# A nanobody interface with NlpE

The target is copper resistance protein NlpE, from Flavobacteriaceae.

Target sequence: MKKILVSALLICGFSSCAQELTCADFKTGEFLIPADSLNAQSFKVTRKDGQQIELDEKGDETLVDIKYKDDCNYILTYNENSKNLDELARYINASGGIRVEVLKIEGDTLTYSGVIENDSLRYEMPGKLVKLK

Starting nanobody, numbered sequentially along the chain: QVQLVESGGGLVQPGGSLRLSCAASGSSFMIETMGWYRQAPGEQRESVASMFIDGTGKYADSVKGRFTISRDNAKNTVALQMNSLKPEDTAVYYCHAKTYGRGSHTDYWGQGTQVTVSS

Every structure here, and every gain, loss or lack of change, is computed rather than measured.

## CDR1 and CDR3

We begin with F29Y+R102Q, which ranks about level with the starting design. In CDR1, Y29 keeps the contact with target L38, adds M125 and makes a backbone hydrogen bond to Y123. In CDR3, Q102 gives up arginine's salt bridge with target E54 and hydrogen-bonds instead to Y112 and the backbone of P126. Gains and losses may cancel, and the starting design remains the parent, the best so far.

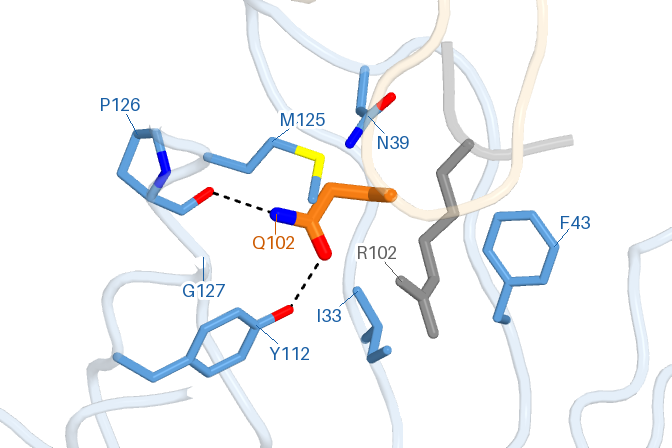
R102Q near target N39, Y112 and P126, with the old side chain gray, the new one orange and target residues blue. The close-ups each come from a single predicted structure, whose polar contacts are dashed; only those that persist from model to model count as bonds in the text.

Next, S28L+M30L leaves the modelled interface essentially unchanged. L28 reaches target P126, while L30 holds on to L88 and Y123, gains a backbone hydrogen bond to Y123 and loses I92 and I116. We keep the parent.

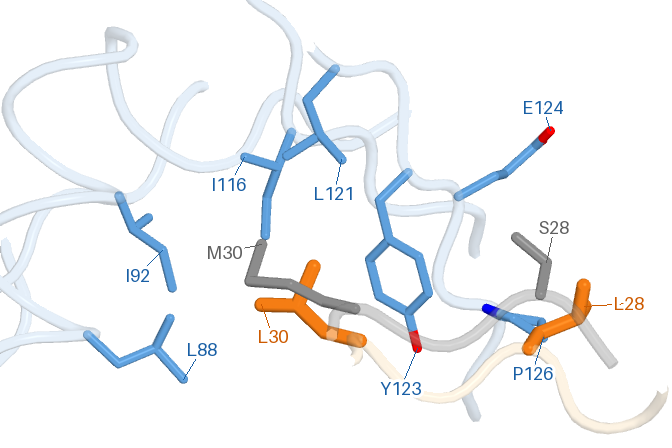
S28L and M30L among target L88, I116, Y123 and P126.

G101L+S104A is predicted to stabilize the complex. In the parent, G101 and S104 only graze the target. Now L101 lies against target L38, N39 and M125, with a backbone hydrogen bond to N39, and A104 meets Q41 and F43. Binder R102 also trades its hydrogen bond to target N39 for a salt bridge with D36. Covering more nonpolar surface probably helps, though we cannot divide the credit. This becomes the parent.

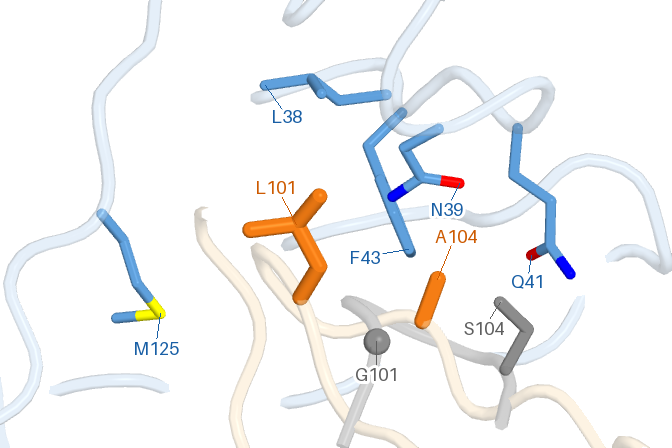
G101L and S104A beside target L38, N39, Q41, F43 and M125.

With I53A+G103I, the variant ranks far worse, and no reliable binding arrangement emerges. In the parent, I53 of CDR2 rests on target Y91 and L121, while G103 just brushes F43. Alanine may surrender useful packing, or a branched side chain may not fit at 103. Neither is kept.

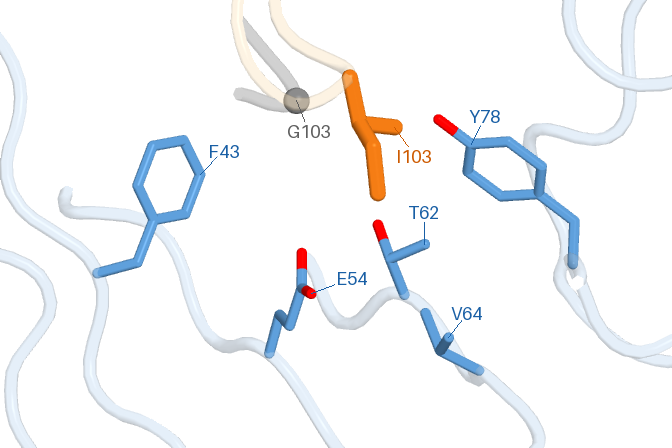
G103I with target F43, E54 and Y78.

M30L on its own is predicted to be tolerated, with no real gain. Leucine again keeps target L88 and Y123, losing I116 and adding the backbone hydrogen bond to Y123. Methionine seems dispensable, but the parent stays.

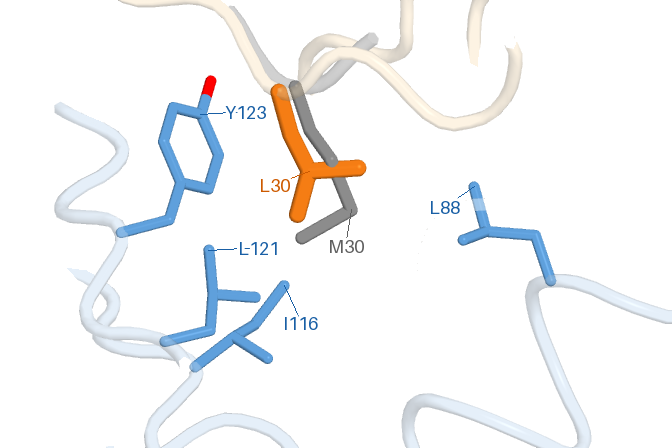
M30L near target L88, I116 and Y123.

A104S+H105T is expected to reduce affinity. Serine makes only glancing contact with target Q41 and F43, where alanine sat snugly. Threonine loses both histidine's hydrogen bond to target D86 and its contact with L88. This end of CDR3 appears to loosen, and we drop the pair.

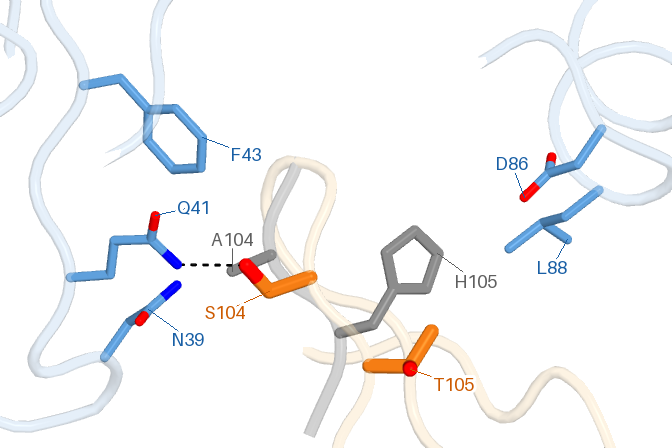
A104S and H105T with target Q41, F43, D86 and L88.

## Around target Y123

Under M30V, the modelled interface improves. The shorter valine leaves target L88 and I116 and sits against Y123 and M125. In the framework, binder N73 now touches target L121 and binder N76 hydrogen-bonds to Y123, although binder F52 and Y100 lose target Y91 and I92, respectively. Perhaps the smaller residue lets the nanobody settle differently against this strand. V30 goes forward.

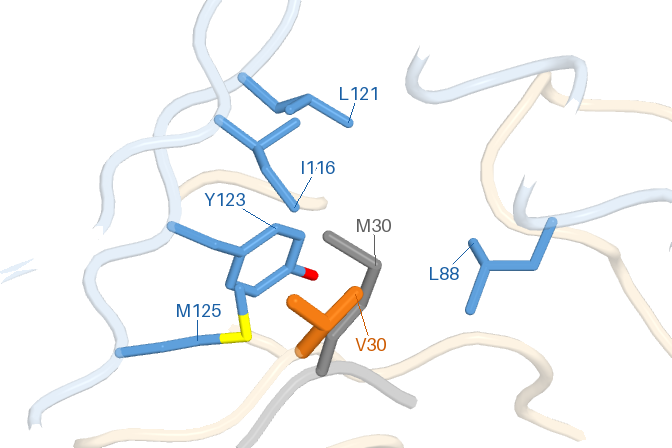
M30V among target L88, I116, Y123 and M125.

S28Q+F29V+F52Y+R102H ranks much worse, and the complex cannot be modelled with confidence. In the parent, S28 touches target P126, F29 contributes little, F52 lies on E87 and L88, and R102 pairs with D36 and the P126 backbone. Histidine, shorter and mostly neutral, is unlikely to preserve that salt bridge, but any of these substitutions could be responsible. The parent stands.

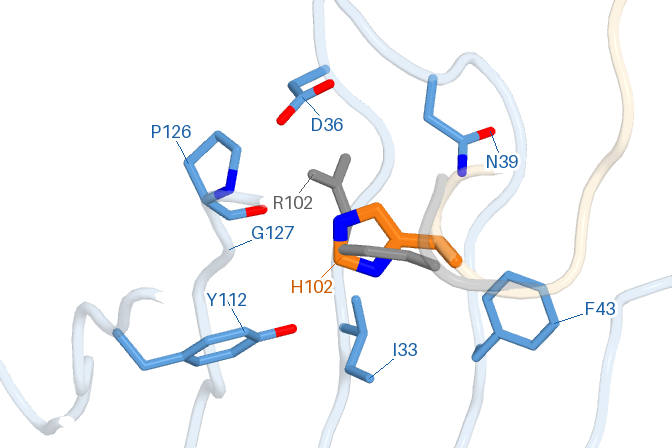
R102H near target D36 and P126, with the variant laid onto the parent's pose.

For I31T, the prediction is a severe destabilization. Isoleucine rests against target Y123, whereas the smaller, more polar threonine hardly reaches it. Farther away, binder N73 loses target L121, and binder L101 and R102 lose M125 and the P126 backbone. New contacts from binder A104 and Y108 do not compensate. I31 may help seat the loops as well as touch the target, and we retain it.

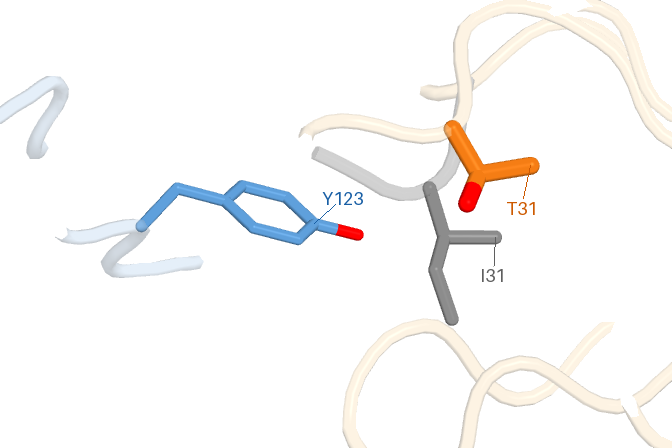
I31T beside target Y123.

## The target's strands and helical edge

V30L+T56R+R102Y+G103P is expected to enhance affinity. Y102 exchanges arginine's salt bridge with target D36 for a site lined by I33, E54, L76, I98, Y112 and M125, and hydrogen-bonds to Q52 and E54. Tyrosine suits such a site, offering a ring to the nonpolar walls and a hydroxyl to the polar groups. P103 meets target I33 and F43 and may stiffen the loop.

In CDR2, R56 forms a salt bridge with target E87, where threonine had no lasting contact. L30 keeps target Y123 but loses M125, and binder Y100 gains target I92 and I116. All four substitutions enter the new parent together, so their individual shares are unresolved.

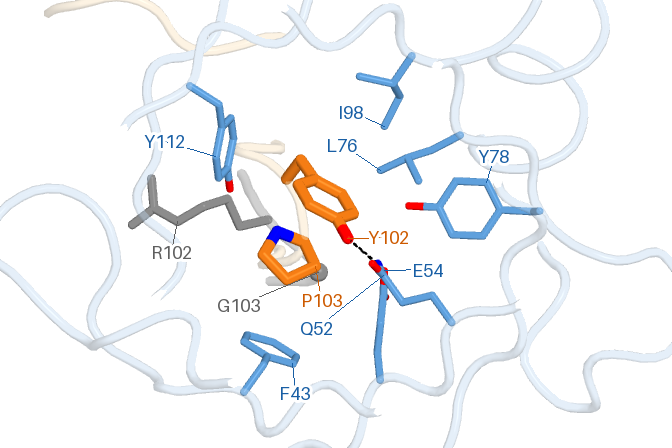
R102Y and G103P with target F43, Q52, E54, L76, I98 and Y112.

With F29L+F52V+I53F+L101R, the modelled interface deteriorates. L29 loses target L38 and the backbone hydrogen bond to Y123. V52 scarcely reaches target E87, where phenylalanine covered E87, L88 and Y91, and F53 keeps Y91 but swaps L121 for L88. R101 adds a salt bridge with target D36, yet the variant still falls behind, plausibly through lost aromatic packing at 52. We set it aside.

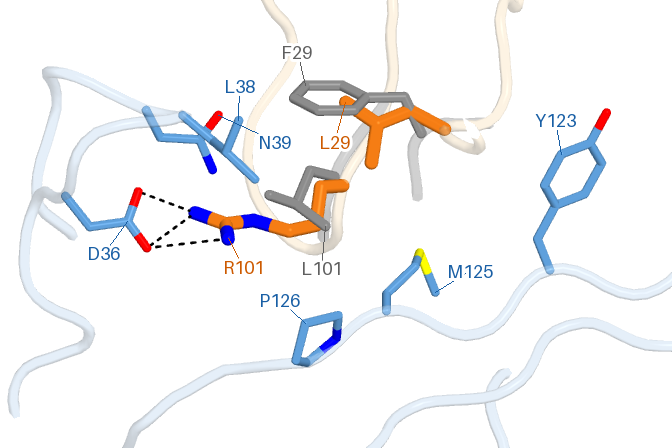
L101R and F29L near target D36, L38, Y123 and M125.

Y102T is predicted to be highly damaging. Threonine retains only target M125, losing the rest of the nonpolar site and the hydrogen bonds to Q52 and E54. Because this substitution comes alone, it is direct evidence that the modelled parent depends on Y102, which stays.

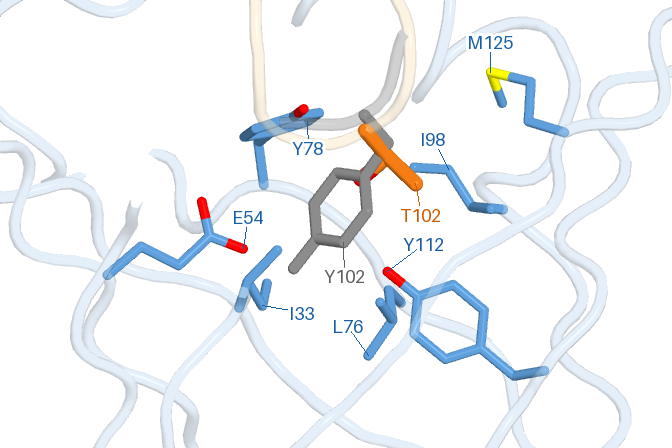
Y102T amid target I33, E54, L76, I98, Y112 and M125.

## Across the three loops

F29S+E32Y ranks better than the parent. S29 keeps the backbone hydrogen bond to target Y123 but gives up L38, and Y32 touches target L88, as glutamate did. The contacts do not explain the gain. One possibility is that tyrosine is a better neighbor than a charged residue for that leucine and the acidic D86 and E87 before it. Both substitutions are carried forward.

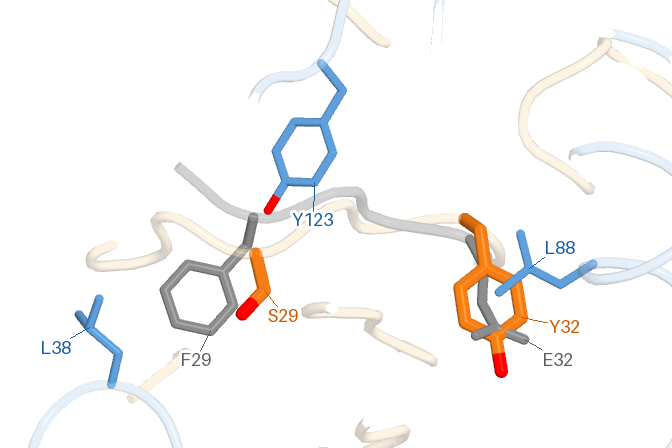
F29S and E32Y with target L38, L88 and Y123.

F52W+I53M+L101M+Y102F is predicted to destabilize the complex. W52 and M53 keep their predecessors' partners, and M101 trades target L38 for N39. F102 still occupies the nonpolar site, but loses target I33 and Y112 and, having no hydroxyl, the hydrogen bonds to Q52 and E54. Binder K58 also loses its salt bridge with target E87. These polar losses are likely contributors, though none is tested alone. The parent is unchanged.

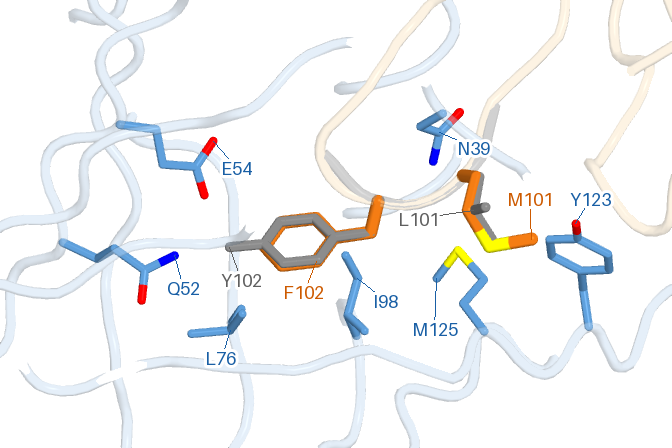
Y102F and L101M near target N39, Q52, E54, L76, I98 and M125.

S28I+Y100F is expected to lower affinity. I28 keeps the backbone hydrogen bond to target Y123 and adds L38. F100 preserves tyrosine's nonpolar contacts and adds target I98, but cannot hydrogen-bond to Y78. Binder L30 also loses target L121. Since leucine at 28 was tolerated in an earlier pair, the missing hydroxyl is the likelier cause. We keep the parent.

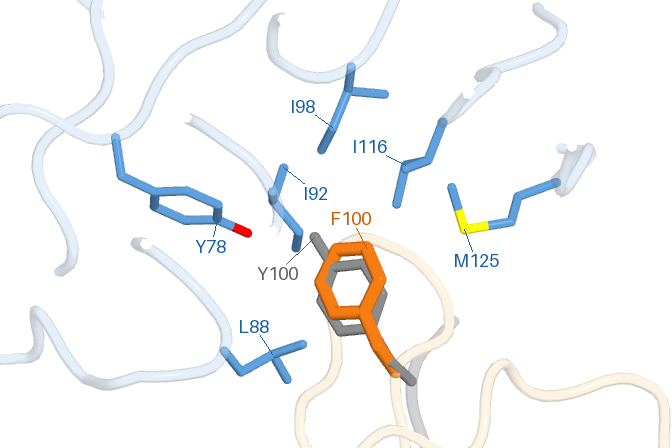
Y100F among target Y78, L88, I92, I116 and M125.

## The whole interface

The best design overall carries F29S+M30L+E32Y+T56R+G101L+R102Y+G103P+S104A. It ranks far better than the start, and its interface is predicted with confidence.

Final sequence: QVQLVESGGGLVQPGGSLRLSCAASGSSSLIYTMGWYRQAPGEQRESVASMFIDGRGKYADSVKGRFTISRDNAKNTVALQMNSLKPEDTAVYYCHAKTYLYPAHTDYWGQGTQVTVSS

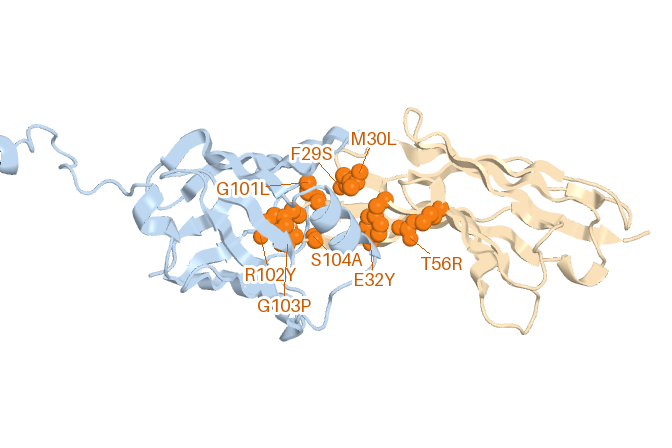
The final complex, with the target pale blue, the binder pale orange and side chains that differ from the start as orange spheres.

So what does this target want? The predictions favor a CDR3 that combines nonpolar bulk with well-placed hydroxyls. Binder Y102 fills the site around target I33, L76 and I98 while bonding to Q52 and E54, and binder Y100 covers target L88, I92 and I116 while bonding to Y78. Around them, the favored residues are leucine at 101 against target L38 and M125, compact proline and alanine at 103 and 104 against F43, and histidine at 105.

In CDR1, the predictions favor backbone hydrogen bonds to target Y123, valine or leucine at 30, isoleucine at 31, and serine at 29 together with tyrosine at 32. In CDR2, they favor F52 and I53 against the target helix bearing L88 and Y91, with R56 and K58 pairing with target E87.

The clearest things to avoid are small polar replacements for binder I31 and Y102. Shrinking binder F52 or I53, or removing either CDR3 tyrosine's hydroxyl, also looks unfavorable, though that evidence comes only from combined substitutions.